# An antibody Fv against a gamma carbonic anhydrase family protein

A helical glutamate, flanked by leucines and within reach of several antibody loops, was the most distinctive residue of this site. It belonged to a gamma carbonic anhydrase family protein from unclassified Elusimicrobiota, of which the sequence below may be one domain.

Target: MIREFGGHKPTIHPSAFVHETAEIIGKVTLEKNASVWPYCVLRGDIAEILIGEGTNIQDNTVIHTNEGKPSILGKGISVGHSVVLHGCTVKDHCIIGMGAILLDGTVVEEECIIGAGAVLSPNTKVAKGSMALGVPARVVRPLRLDEIEHILWNAQEYLRLSDAHRKTSRKIF

Starting design: VH: EVKLEESGGGLVQPGGSMKLSCAASGFDFSAVAMDWVRQSPEKGLEWVAEIKPKSKNYAIHYAESVKGRFTVSRDDSKSSVYLQMNSLRAEDTGIYYCSGDLNAYWGQGTLVTVSA VL: QVVLTQSPGIMSASPGEKVTITCSASSSLTFMYWFQQKPGTSPKLWIYSTSRLISGVPARFRGSGSGTSYSLTISRMEAEDAATYYCQQRSSYPITFGGGTKLEIK

Modelled complex:
Amino acid sequence: MIREFGGHKPTIHPSAFVHETAEIIGKVTLEKNASVWPYCVLRGDIAEILIGEGTNIQDNTVIHTNEGKPSILGKGISVGHSVVLHGCTVKDHCIIGMGAILLDGTVVEEECIIGAGAVLSPNTKVAKGSMALGVPARVVRPLRLDEIEHILWNAQEYLRLSDAHRKTSRKIF
Amino acid sequence: EVKLEESGGGLVQPGGSMKLSCAASGFDFSAVAMDWVRQSPEKGLEWVAEIKPKSKNYAIHYAESVKGRFTVSRDDSKSSVYLQMNSLRAEDTGIYYCSGDLNAYWGQGTLVTVSA
Amino acid sequence: QVVLTQSPGIMSASPGEKVTITCSASSSLTFMYWFQQKPGTSPKLWIYSTSRLISGVPARFRGSGSGTSYSLTISRMEAEDAATYYCQQRSSYPITFGGGTKLEIK
Repeated sequence: MIREFGGHKPTIHPSAFVHETAEIIGKVTLEKNASVWPYCVLRGDIAEILIGEGTNIQDNTVIHTNEGKPSILGKGISVGHSVVLHGCTVKDHCIIGMGAILLDGTVVEEECIIGAGAVLSPNTKVAKGSMALGVPARVVRPLRLDEIEHILWNAQEYLRLSDAHRKTSRKIF
Repeated sequence: EVKLEESGGGLVQPGGSMKLSCAASGFDFSAVAMDWVRQSPEKGLEWVAEIKPKSKNYAIHYAESVKGRFTVSRDDSKSSVYLQMNSLRAEDTGIYYCSGDLNAYWGQGTLVTVSA
Repeated sequence: QVVLTQSPGIMSASPGEKVTITCSASSSLTFMYWFQQKPGTSPKLWIYSTSRLISGVPARFRGSGSGTSYSLTISRMEAEDAATYYCQQRSSYPITFGGGTKLEIK
């Protein structure tokens, strides 16, 4: 469901895919070809939420913000299932592994992979081209070329899948 | 620093056999796919074979022109990849490069000349 | 198999000129890869995933395209850019290269 809050309406590019079970509230911007998958909650009732071009927000992911701490995602990002993004910045072409938690003030630079279940403590910075794992998350190595390629491929696959859902998925009951 | 060093090239008669070796260092060899690519003035760059890492079950693919005659293999404990070439033909002549990680890494090449 | 056709086969450019090299594919691709090769040296991966520059490649290089049509552009030719450039596809086996474009400095 897409909802106004406090006089602020979500801005959703016509090409963006928003599943009917997603909740999108208030100061939320979805750019060209962004996608929001089943049971996601994007609640922009404090600071804003921006989802860049071609970024996918996968099932059960929650995005919220804090005063002065918007959640800003660049382009070509894959945010895995059941992720929590809270007042954080993710730059272009990253994978955020399923079940990860990114807390206030965290910054993930371009071309990074955040491992499944990883927890980025407040204000953590992950340098460009890094693999970060664990609780608390630490950079363990740079990415290989094939891993960067996989990031780009995965974002394209979700764009293809979102189109397939528009064309072939229908409510039965 | 990444280093790939091919060896085993030389002169061989048509119908003969030759085995090329490539020793790798400076990267996680066991995590990446490795390729053989050859180059000749007549055909330019030509992909020959690929062997995937263990995580992809060491899957192998060949160019049609070498299928059945060439065998690629790897030994992760030695950080090495090999190309066994049988039933060699004149058109197999060229510089053979060892390459890896989506052709991000290249050796200096070893010359194979197939001539009567 | 996917055939890659590069154009032109040979070209010359003066310093400062914009250079465009094209690569067309016989079927749709996910990504295009570009290699630079100078005489007596191995090919070097130059641009991967259509538009992304390998570390150390000058910013004057640009890769673009989609589907069956791809290009490598140099915004301002420099003498060091003289080389042969190859396109490559990895979307289907066998992996294939274009025939190359020899770029010369005037």

All structures and outcomes here came from prediction, and no affinity was measured. Numbering runs sequentially along each chain. Binder residues carry the prefix VH or VL, and residues without a prefix belong to the target.

That glutamate, E149, shared a helical surface with L145, D146, I148, L152, W153 and Q156, while H93, E111 and R144 lay in loops. In the starting model, VL Y33 and VL S49 hydrogen-bonded to E149, and VL F31 lay across E149, L152, W153 and Q156. Each design was built from and compared with the working design, meaning the best so far.

## The helix and the neighbouring loops

Carrying VH L102G + VL R52L, the binder formed a predicted interaction far weaker than that of the starting design. VH L102, in CDR-H3, had rested against L145, D146 and E149. VL R52, in CDR-L2, had made a salt bridge with E111, a hydrogen bond to H93 and contact with L152. Glycine has no side chain to cover the helix, and leucine cannot pair with a carboxylate. The complex could no longer be modelled reliably, and either mutation may have been responsible.

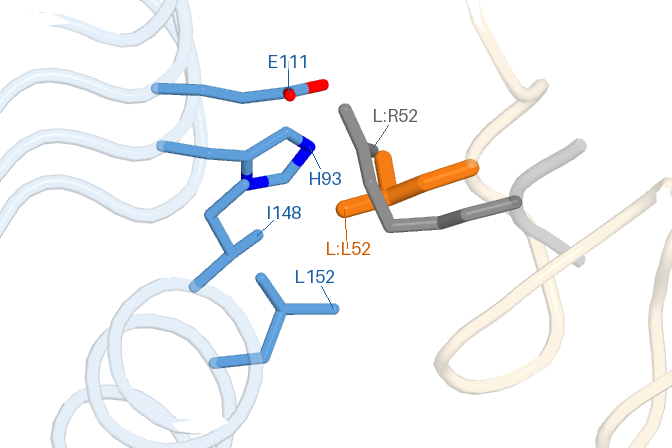
VL R52L beside H93, E111, I148 and L152, with the old side chain gray, the new one orange and target residues blue. In every panel, a dashed line is a polar contact in that particular model; the text follows the consensus of the predictions, so the two can differ.

For VH D101W + VL R52H, the computed outcome was strongly negative for binding. VH D101, in CDR-H3, had hydrogen-bonded to the backbone of L145 and D146, despite the nearby negative charge of D146. Tryptophan cannot accept such bonds as a carboxylate does, and histidine is shorter than arginine and usually neutral. Both were plausible losses, but no dependable structure emerged to check them against.

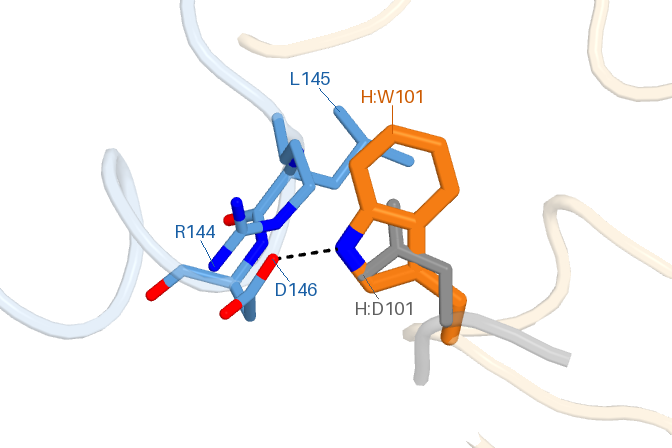
VH D101W with target residues R144, L145 and D146.

With VL Y48D in place, predicted binding fell steeply, and the placement of the binder became uncertain. This framework tyrosine had lain against L145 and I148. A short, charged aspartate probably left those greasy side chains uncovered while bringing negative charge toward an already acidic site. Made alone, the mutation showed that a framework position can matter greatly.

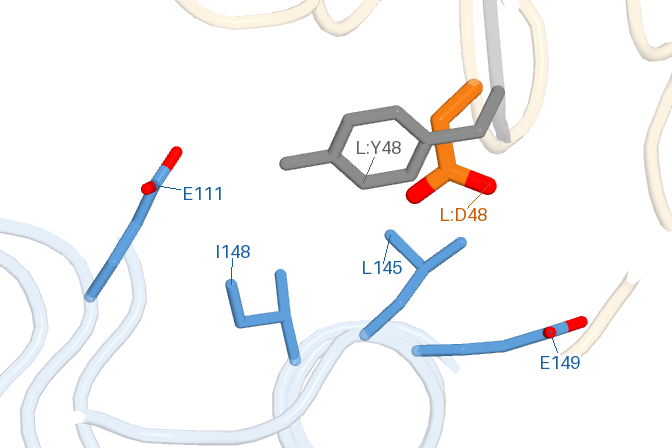
VL Y48D with E111, L145, I148 and E149.

Carrying VL T30S + VL R52Y, the binder was predicted to interact more weakly than the working design. The tyrosine kept the hydrogen bond to H93 and the contact with L152, but the salt bridge to E111 was gone. In CDR-L1, serine gave up the threonine's faint touch on W153 and Q156, and VL F31 lost contact with E149 and W153. Every replacement of VL R52 had removed its dependable positive charge, which suggested that E111 favored a cationic partner, although none was tested alone.

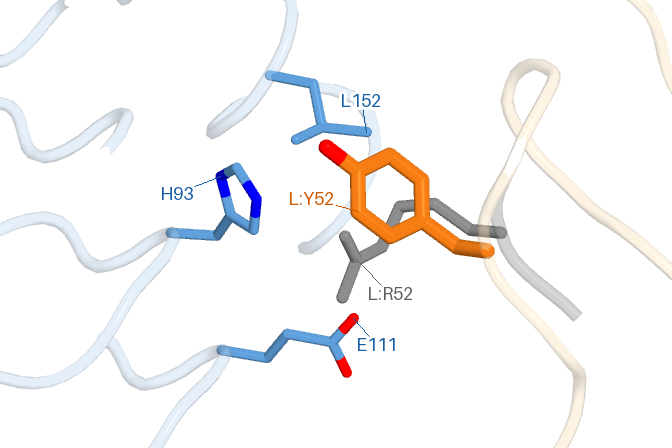
VL R52Y with H93, E111 and L152.

## Around E149 and R144

The computed outcome for VH L102M was essentially flat for binding. Methionine met L145, D146 and E149 just as leucine had, so a flexible, uncharged side chain of similar size appeared able to do the same job. The working design kept leucine.

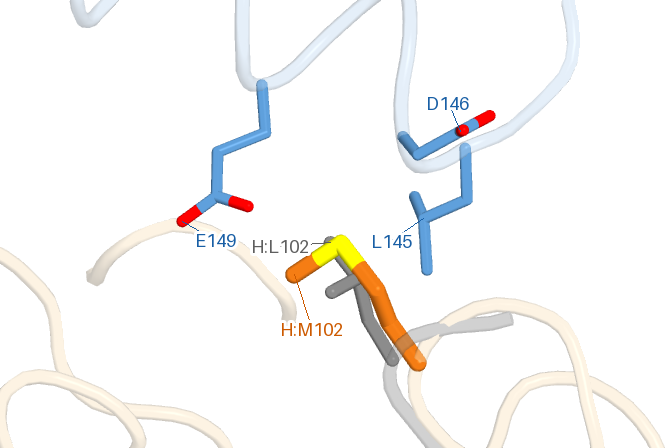
VH L102M with L145, D146 and E149.

With VH A31T + VL S49E in place, predicted binding fell. In CDR-H1, threonine made a hydrogen bond to R144 where alanine had simply rested against it, and VH V32 and VH D101 also came into contact with that arginine. In CDR-L2, however, the serine's hydrogen bond to E149 gave way to a glutamate pressed against the same negative charge. VL F31 also lost contact with E149, L152 and W153. Repulsion was a likely cause, though the threonine could not be cleared.

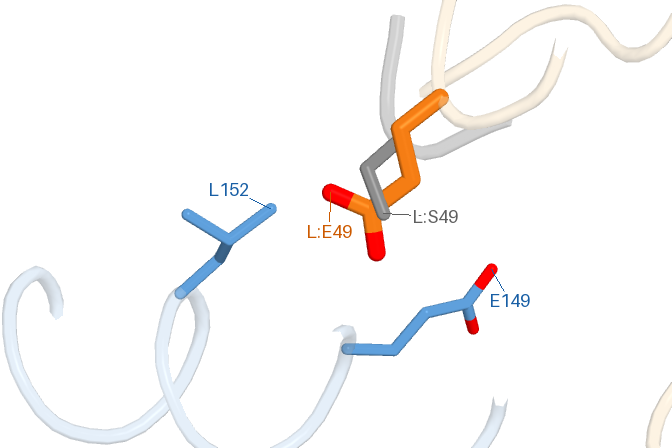
VL S49E with E149 and L152.

Carrying VH D101F + VL Y48H, the binder had a much weaker predicted interaction than the working design, with no trustworthy docked structure. Phenylalanine could not reproduce the aspartate's hydrogen bonds to the L145 and D146 backbone. Histidine offered L145 and I148 a smaller, more polar ring than tyrosine. Each change echoed an earlier setback at its position, but their shares could not be separated.

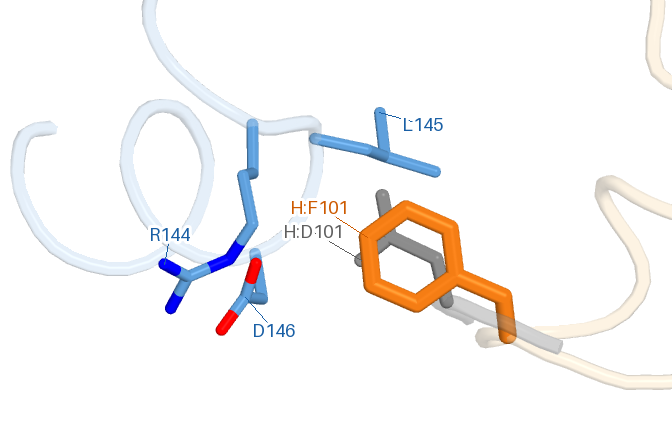
VH D101F with R144, L145 and D146.

The computed result for VH V32R + VL Y33S was sharply negative for binding, and the model did not settle on a clear arrangement. VH V32, in CDR-H1, had only grazed R144, and an arginine there risked repelling it. VL Y33, in CDR-L1, had hydrogen-bonded to E149. Serine also has a hydroxyl, but probably could not reach that far.

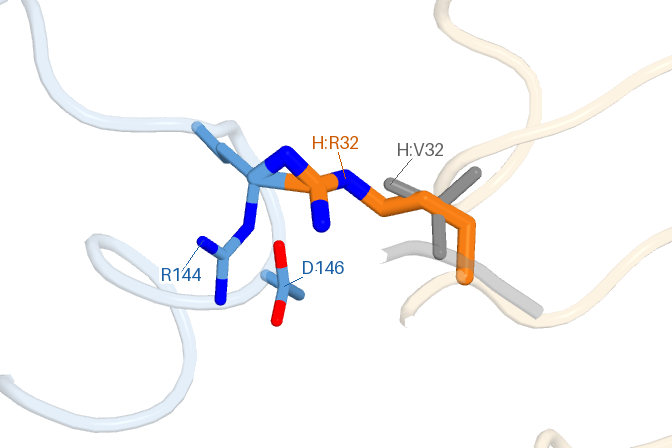
VH V32R with R144 and D146.

With VH L102R + VL Y33D in place, predicted binding dropped a long way. Arginine might seem suited to D146 and E149, but it replaced a leucine that also covered L145. Aspartate at VL 33 exchanged a hydrogen-bond donor for a charge likely to repel E149. The predicted complex was too uncertain to show which mattered more, and the starting sequence remained the working design.

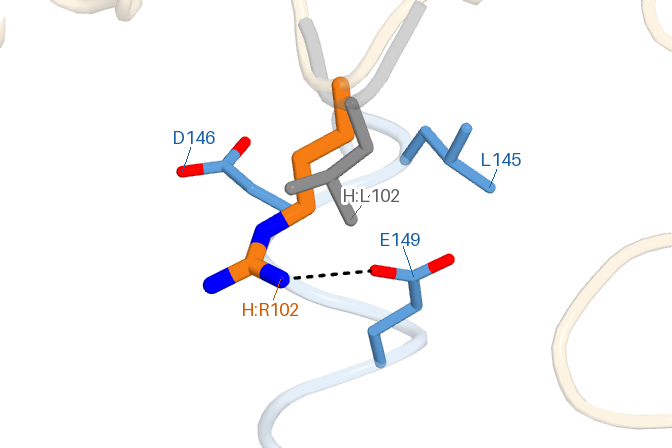
VH L102R with L145, D146 and E149.

## CDR-L1 and the heavy-chain loops

Carrying VL L29V, the binder formed a stronger predicted interaction than the working design. Neither residue made a lasting contact with the target, but neighbouring VL T30 now settled against W153. Meanwhile VH A31 eased away from R144, and VH D101 lost its contact with L145, including the backbone hydrogen bond. The smaller side chain may have reshaped CDR-L1, though the contacts alone did not explain the gain. VL L29V was carried forward.

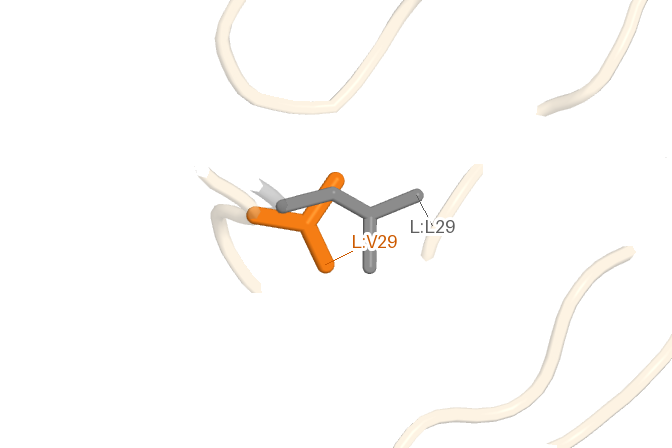
VL L29V, with no target residue close enough to be drawn.

For VH D101E + VH A104E, the computed outcome was positive for binding. VH E101 hydrogen-bonded to the backbone of both L145 and D146 and lay against both, whereas the aspartate had been reaching only D146. The longer side chain plausibly placed its carboxylate better, even with the charge of D146 still close. Further along CDR-H3, VH E104 rested on L145, which alanine had been only brushing. VH A31 regained R144, and VL R52 lost its hydrogen bond to H93. Both mutations entered the working design.

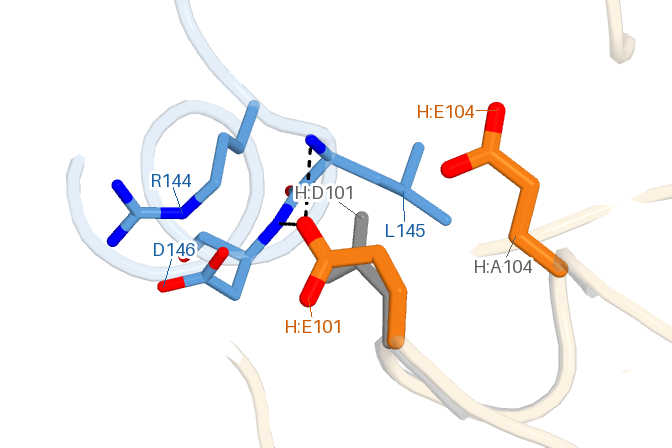
VH D101E + VH A104E with R144, L145 and D146.

With VH L102K in place, predicted binding fell sharply. Lysine made a salt bridge with E149, VH E101 gained one with R144, and VL Y33 came to lie against E149. Yet position 102 no longer touched L145, and VH A31 lost R144. The new ion pairs apparently could not repay the lost hydrophobic contact and the cost of stripping water from a charge. This reading fitted the tolerated methionine, as well as the poor designs containing glycine or arginine.

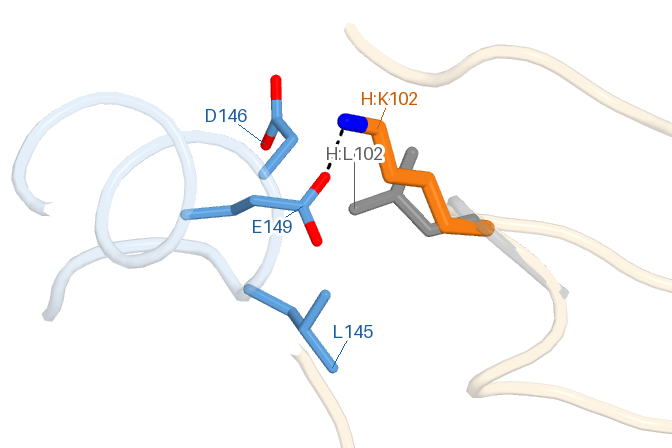
VH L102K with L145, D146 and E149.

Carrying VH V32I + VH E104A, the binder was predicted to engage the target more strongly than the working design. Isoleucine rested against R144, which valine had scarcely reached, while VH A31 drew back from it. An extra carbon could suit the aliphatic stem of that arginine. The restored alanine at VH 104 again only skimmed L145, so glutamate there was evidently dispensable. The gain could have come from the isoleucine, the removed charge or both, and the pair was kept.

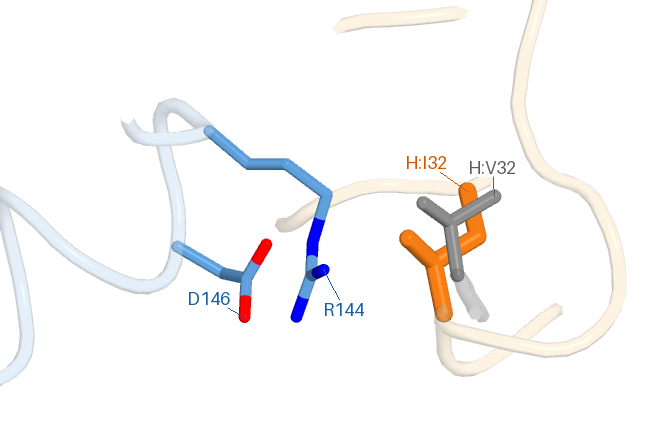
VH V32I with R144 and D146.

The computed outcome for VH A31I was strongly negative for binding. Isoleucine made firm contact with R144, which alanine had just brushed, and VL F31 regained E149. However, VH E101 no longer lay against D146, VL T30 lost Q156, and VL I54 in CDR-L2 lost L145. Added bulk may have shifted the whole Fv, an idea consistent with the weaker design containing VH A31T. The mutation was not kept.

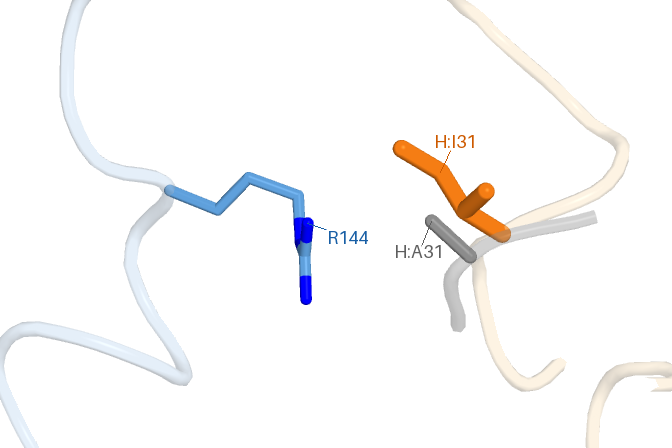
VH A31I with R144.

## The whole interface

The best design overall carried VH V32I + VH D101E + VL L29V. Its predicted binding was far better than that of the starting design, and its interface was modelled with confidence.

Final design: VH: EVKLEESGGGLVQPGGSMKLSCAASGFDFSAIAMDWVRQSPEKGLEWVAEIKPKSKNYAIHYAESVKGRFTVSRDDSKSSVYLQMNSLRAEDTGIYYCSGELNAYWGQGTLVTVSA VL: QVVLTQSPGIMSASPGEKVTITCSASSSVTFMYWFQQKPGTSPKLWIYSTSRLISGVPARFRGSGSGTSYSLTISRMEAEDAATYYCQQRSSYPITFGGGTKLEIK

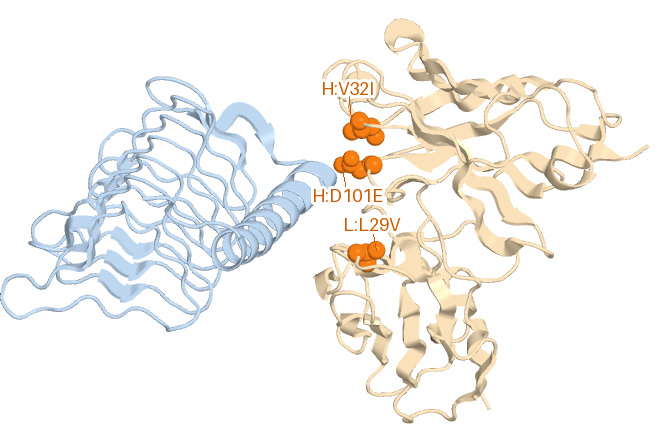
The whole final complex, with the target pale blue, the binder pale orange and side chains that differ from the start shown as orange spheres.

The predictions favored uncharged cover for the helix: leucine or methionine at VH 102 and tyrosine at VL 48, joined by VL I54 on L145. Further along, VL F31 covered L152, W153 and Q156, helped by VL T30, and valine was preferred to leucine at VL 29.

Among the polar contacts, the best model used glutamate at VH 101 for the backbone of L145 and D146, the VL Y33 hydroxyl for E149, and VL R52 for E111. Beside R144, it had isoleucine at VH 32 and a small alanine at VH 31. Several of these preferences rested on paired mutations and were therefore less certain.

The clearest changes to avoid were aspartate at VL 48, lysine at VH 102 and isoleucine at VH 31. Paired mutations also argued against acids facing E149, aromatic rings at VH 101, arginine at VH 32 and loss of the charge at VL 52. Overall, the predictions favored keeping L145 covered over adding a salt bridge at its expense.